# Fitting a minibinder to a charged patch on ester cyclase

How can a small protein grip a surface that mixes positive charge with exposed hydrocarbon? This mostly helical site on an ester cyclase from Oceanospirillales sets flexible lysines and an arginine beside leucines, a methionine and a few polar groups. An 83-residue minibinder has to accommodate them all at once.

Target sequence: MSNENDNNKRLEKNKKLAEKFIELTWNQGKFNLAGSMVRRDFTYHLSLVNQTLSYDIAVQVIQTVREAMDDFEVMVEESIAEGNRVVTQSSFYGTLIKPIFGFSPSDKVVTFTTVSFWQFKKGQLQSLNTLLDIAELMNQVRREEKNLELDIAELVGV

Starting binder: SQDALFEFVADLVRKYVDEDDDPAGELTEAEIQLAFLLVMYFATELGLDPDDEDDVAILKGMTRATVEDFKEQKRREAERRRQ

Structures and outcomes are computed rather than measured, each effect reflecting how a predicted interface is rated. The starting binder meets the target through helices 2 and 3 and the loop between them. Every variant mutates the working design, meaning the best binder so far, and is compared with it.

## 1. What does A65H/D69Y do in helix 3?

Prediction: The variant ranks far lower. In the starting binder, Ala65 rests against the target's Asn32 and Leu33, while Asp69 hydrogen-bonds to that same asparagine. With rings at both positions, the binder cannot be placed reliably. Crowding and loss of the hydrogen bond are both plausible causes, but the pair does not separate them.

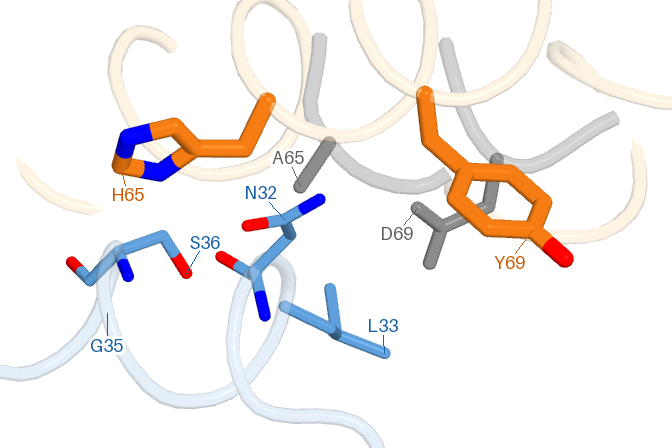
A65H/D69Y, with old side chains in gray, new ones in orange, and target residues including Asn32, Leu33 and Ser36 in blue. Throughout, dashed lines are the polar contacts of just the one model drawn; a bond that most other predictions lack is treated as absent in the text.

## 2. How does L46Y/E68S fare?

Prediction: The modelled interaction gets much weaker. Binder Leu46, in helix 2, lies against the target's Lys16, Leu17 and Lys20, whereas Glu68, in helix 3, only grazes target Asn32. The variant has no dependable binding geometry. Tyrosine may be too bulky for the leucine's place, although the serine could also contribute.

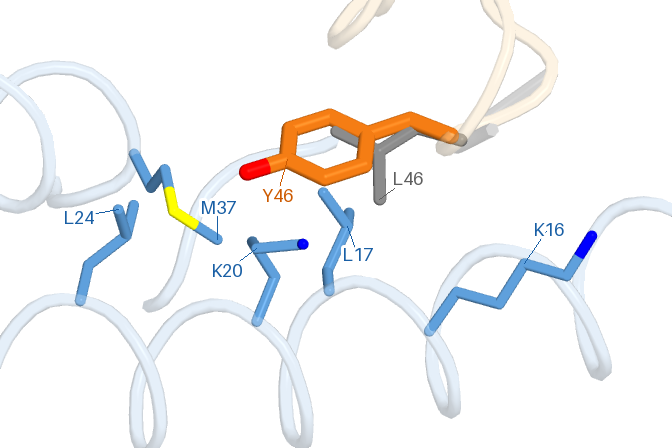
L46Y beside target Lys16, Leu17, Lys20, Leu24 and Met37.

## 3. What follows from D69N alone?

Prediction: The predicted effect is strongly negative. Asp69 in the binder's helix 3 hydrogen-bonds to target Asn32, and replacing it leaves the complex uncertain. Asparagine is nearly the same size, but it is neutral and trades an accepting oxygen for a donating amide nitrogen. This suggests that the charge or hydrogen-bonding pattern of the carboxylate matters here.

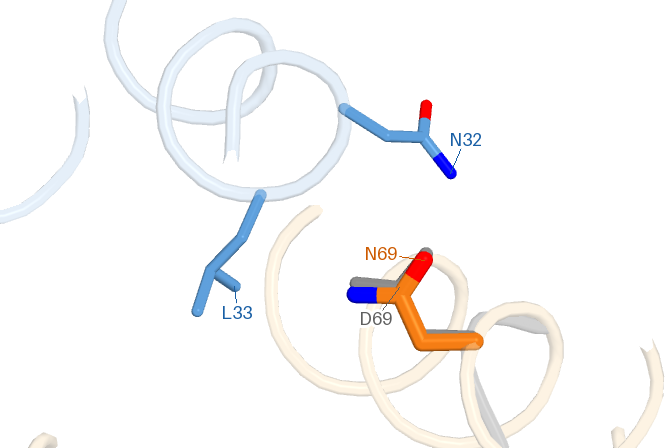
D69N laid onto the earlier design's pose, near target Asn32 and Leu33.

## 4. Where does D55L rank?

Prediction: It ranks far lower than the working design. Asp55, early in the binder's helix 3, forms salt bridges with the target's Arg10 and Lys13 and also leans on that lysine. No trustworthy arrangement emerges with leucine. The likely reason is that a hydrocarbon side chain offers nothing to balance these positive charges.

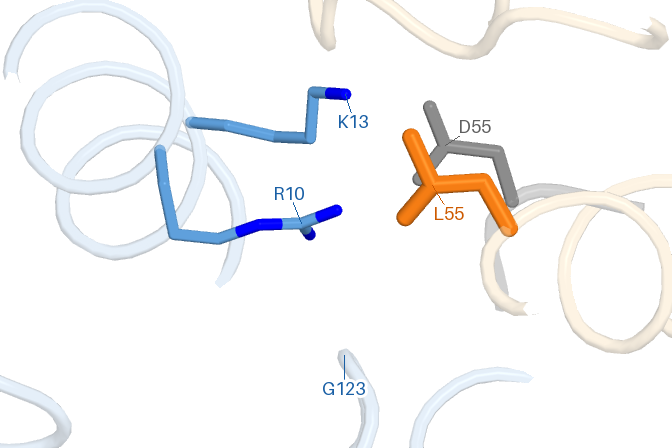
D55L superimposed on the earlier design's pose, with target Arg10, Lys13 and Gly123.

## 5. What happens with L46K/E68D?

Prediction: The variant is far inferior by the score, so the starting binder remains the working design. Its placement is too uncertain to assign new contacts. Lysine at binder position 46 would bring positive charge between the target's Lys16 and Lys20, where leucine covers target Leu17. Repulsion is a reasonable guess, though shortening binder Glu68 near target Asn32 may share the blame.

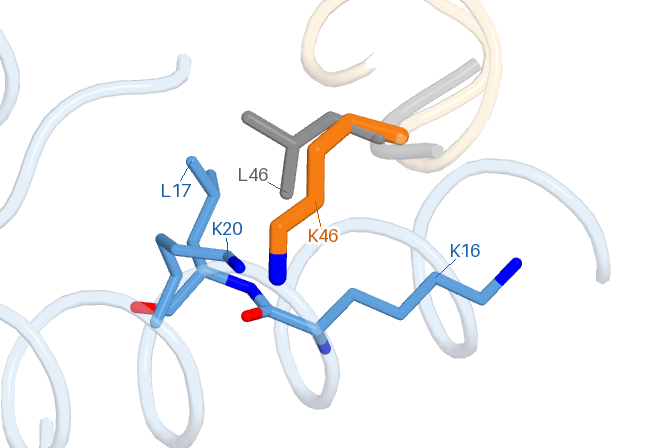
L46K laid onto the earlier design's pose, among target Lys16, Leu17 and Lys20.

## 6. What does F42D do in helix 2?

Prediction: The modelled interaction gets stronger, and F42D is carried forward. Binder Phe42 lies against the target's Lys20 and Leu33. Aspartate gives up the leucine contact but still touches the lysine, now forming a salt bridge with it. Elsewhere, binder Ile58 gains a contact with target Gly123. Pairing with the lysine's charge appears to be worth more here than the aromatic packing it replaces.

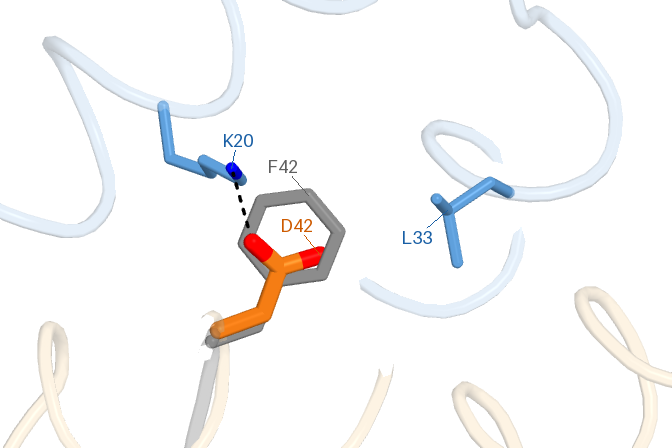
F42D next to target Lys20 and Leu33.

## 7. How does L48P/M62F compare?

Prediction: The predicted effect is negative, and neither mutation is kept. In the binder's helix 3, Met62 touches target Leu33, and phenylalanine reaches target Met37 as well. In the binder's loop, Leu48 brushes target Lys13, while proline makes no lasting contact.

Binder Asp54 gains a contact with target Gly123, but polar links disappear: the backbone hydrogen bonds from binder Glu45 to target Lys16 and from binder Gly47 to target Lys13, and the salt bridge from binder Asp52 to target Arg10. Proline restricts the backbone and may reshape this stretch, though its effect is not isolated.

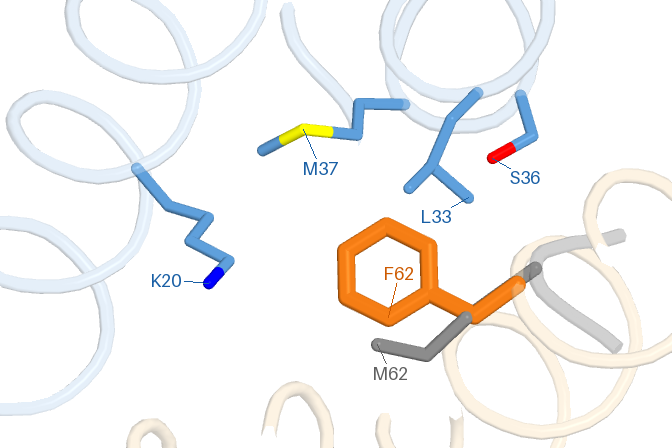
M62F with target Lys20, Leu33, Ser36 and Met37.

## 8. What comes of L38S/M62V?

Prediction: This variant ranks higher, and both mutations join F42D in the working design. Binder position 38, in helix 2, has no persistent target contact as leucine or serine. At binder position 62, valine keeps methionine's contact with target Leu33 and adds target Met37. A compact hydrophobic group may fit well there. However, phenylalanine reaches the same residues in a lower-ranked variant, and each comes with a second mutation, so valine alone cannot take the credit.

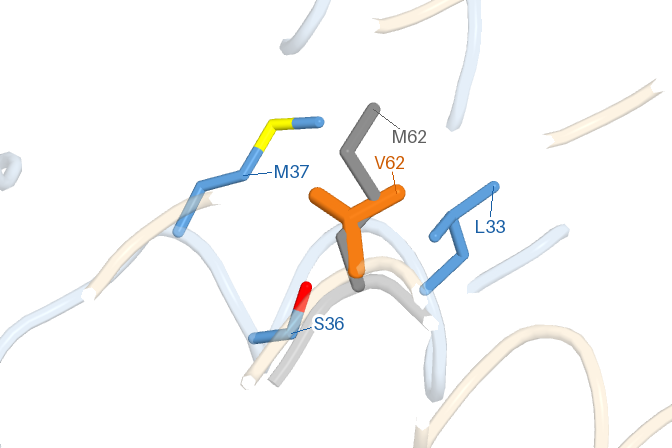
M62V facing target Leu33, Ser36 and Met37.

## 9. What is the effect of A65Q?

Prediction: The modelled interaction becomes far weaker. In the working design, Ala65 sits against the target's Asn32 and Leu33 and makes a backbone hydrogen bond with the asparagine. Glutamine retains only the leucine contact, and binder Asp69 loses its own hydrogen bond to target Asn32. A small side chain probably lets helix 3 approach closely, a reading also consistent with the earlier histidine variant.

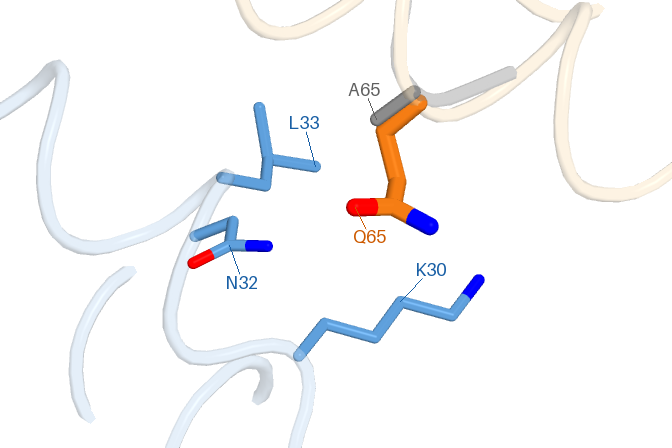
A65Q, with the old binder laid onto the new pose, near target Lys30, Asn32 and Leu33.

## 10. What does V9I do in helix 1?

Prediction: The ranking is essentially unchanged, and the working design keeps Val9. Isoleucine adds a carbon while preserving the branched, hydrophobic character. Neither residue makes sustained contact with the target, which fits the neutral result.

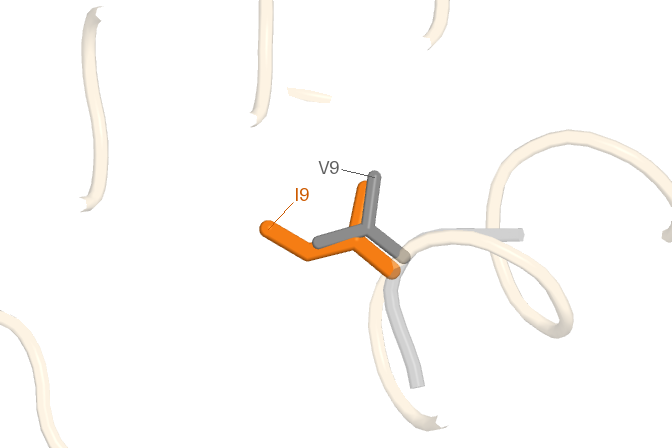
V9I, with no target residue close enough to be drawn.

## 11. How does L46I fare?

Prediction: The predicted effect is about neutral, so the binder retains Leu46. Isoleucine preserves the contacts with target Lys16 and Leu17 but drops the one with target Lys20. Since these side chains are isomers, the position seems to tolerate different branching when size and aliphatic character stay the same.

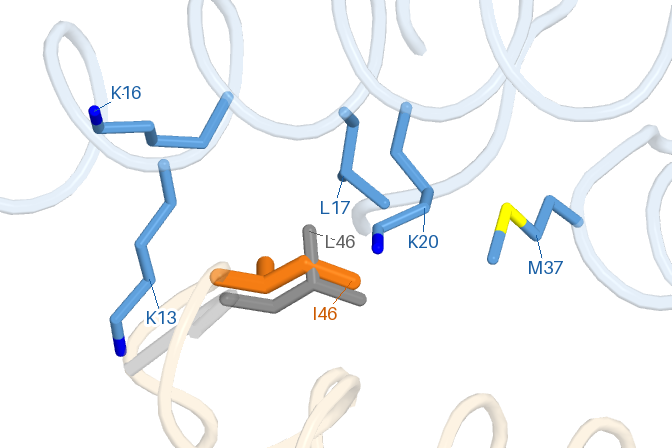
L46I among target Lys13, Lys16, Leu17, Lys20 and Met37.

## 12. Where does L46V/D52S rank?

Prediction: It ranks far lower, and the binder sits differently on the target. Binder residue 46 leaves the target's Lys16, Leu17 and Lys20 for its Leu24 and Leu33. In the binder's loop, the salt bridge from Asp52 to target Arg10 is gone, and serine finds no stable partner. A smaller hydrophobic group, a missing charge or both could explain the shift.

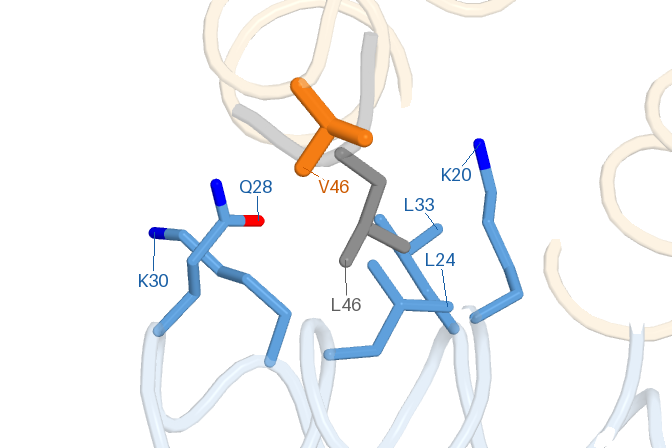
L46V, with the old binder laid onto the new pose, near target residues including Lys20, Leu24 and Leu33.

## 13. What happens with L46F/D69E?

Prediction: By the score it is greatly inferior, and the working design stands. No reliable complex shows what replaces the packing of binder Leu46 around target Leu17, or the bond from binder Asp69 to target Asn32. Phenylalanine remains hydrophobic and glutamate remains acidic, but both are larger. Shape or reach therefore seems to matter at one or both positions.

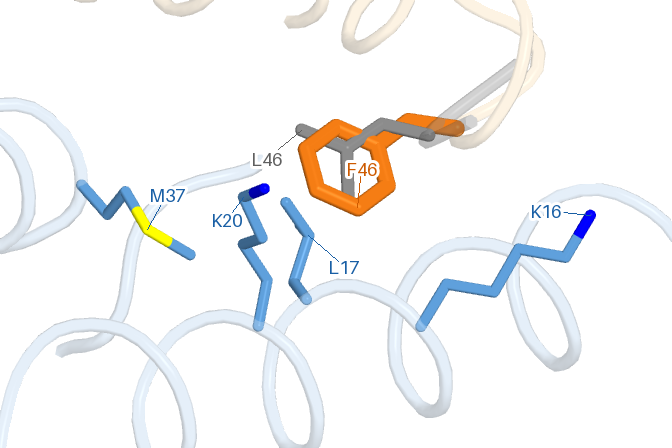
L46F beside target Lys16, Leu17, Lys20 and Met37.

## 14. What follows from V9L?

Prediction: The modelled interaction stays about as strong, and the mutation is not adopted. Like valine and isoleucine, leucine at this helix 1 position stays clear of regular target contact. The interface appears indifferent to which of these similar residues the binder carries.

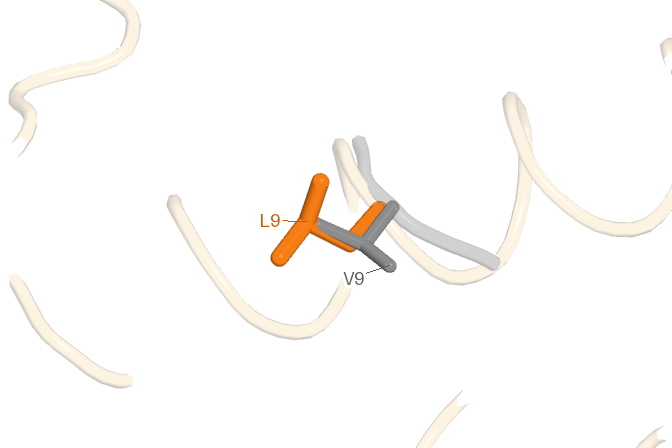
V9L, without any target residue near enough to show.

## 15. What does I58L do in helix 3?

Prediction: The variant is superior by the score and becomes the working design. Binder Ile58, which touches target Leu17 in the starting complex, by this stage rests against target Gly123. Leucine instead meets the target's Leu17 and Met37. Moving the branch one carbon outward probably lets the same amount of hydrocarbon settle against nonpolar side chains, which offer more surface than a glycine.

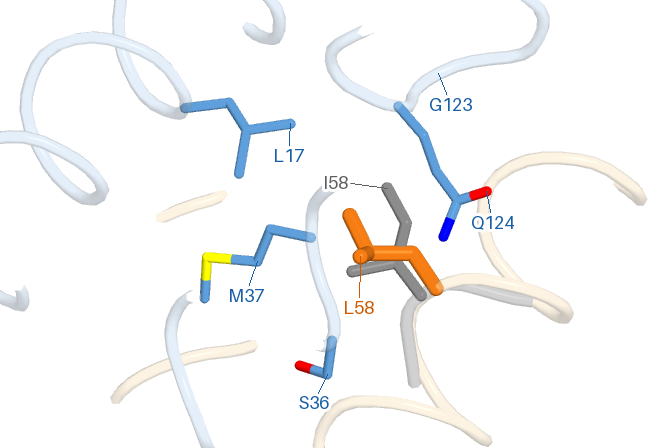
I58L with target Leu17, Ser36, Met37, Gly123 and Gln124.

## Which design comes out on top?

The overall best carries L38S/F42D/I58L/M62V. It ranks far higher than the starting binder, and its interface is predicted with confidence.

Final binder: SQDALFEFVADLVRKYVDEDDDPAGELTEAEIQLAFLSVMYDATELGLDPDDEDDVALLKGVTRATVEDFKEQKRREAERRRQ

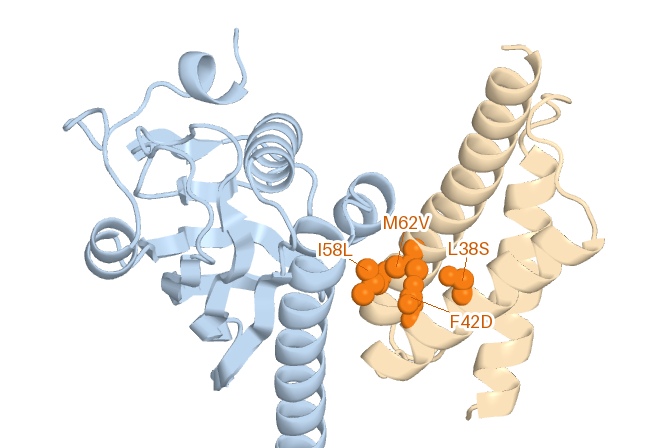
The whole final complex, with the target in pale blue, the binder in pale orange, and side chains that differ from the start as orange spheres.

## What does this target want from a binder?

The predictions favor acidic side chains facing the target's basic ones. Binder Asp42 and Glu45 pair with target Lys20, binder Asp52 with target Arg10, and binder Asp55 with target Arg10 and Lys13. Single mutations support this most directly at positions 42 and 55.

Beside those charges, they favor aliphatic packing: leucine or isoleucine at binder position 46 against target Leu17, and leucine at 58 against target Leu17 and Met37. Valine at 62 covers target Leu33 and Met37, though its benefit is seen only together with L38S. Near target Asn32, the preferred binder keeps a small alanine at 65 and aspartate at 69, with its Glu68 adding a hydrogen bond.

The predictions argue against bulk at binder position 65 and against neutralizing positions 55 or 69. Aromatic, positive or smaller residues at 46, proline at 48 and loss of the acid at 52 also look risky, although that evidence comes only from paired mutations.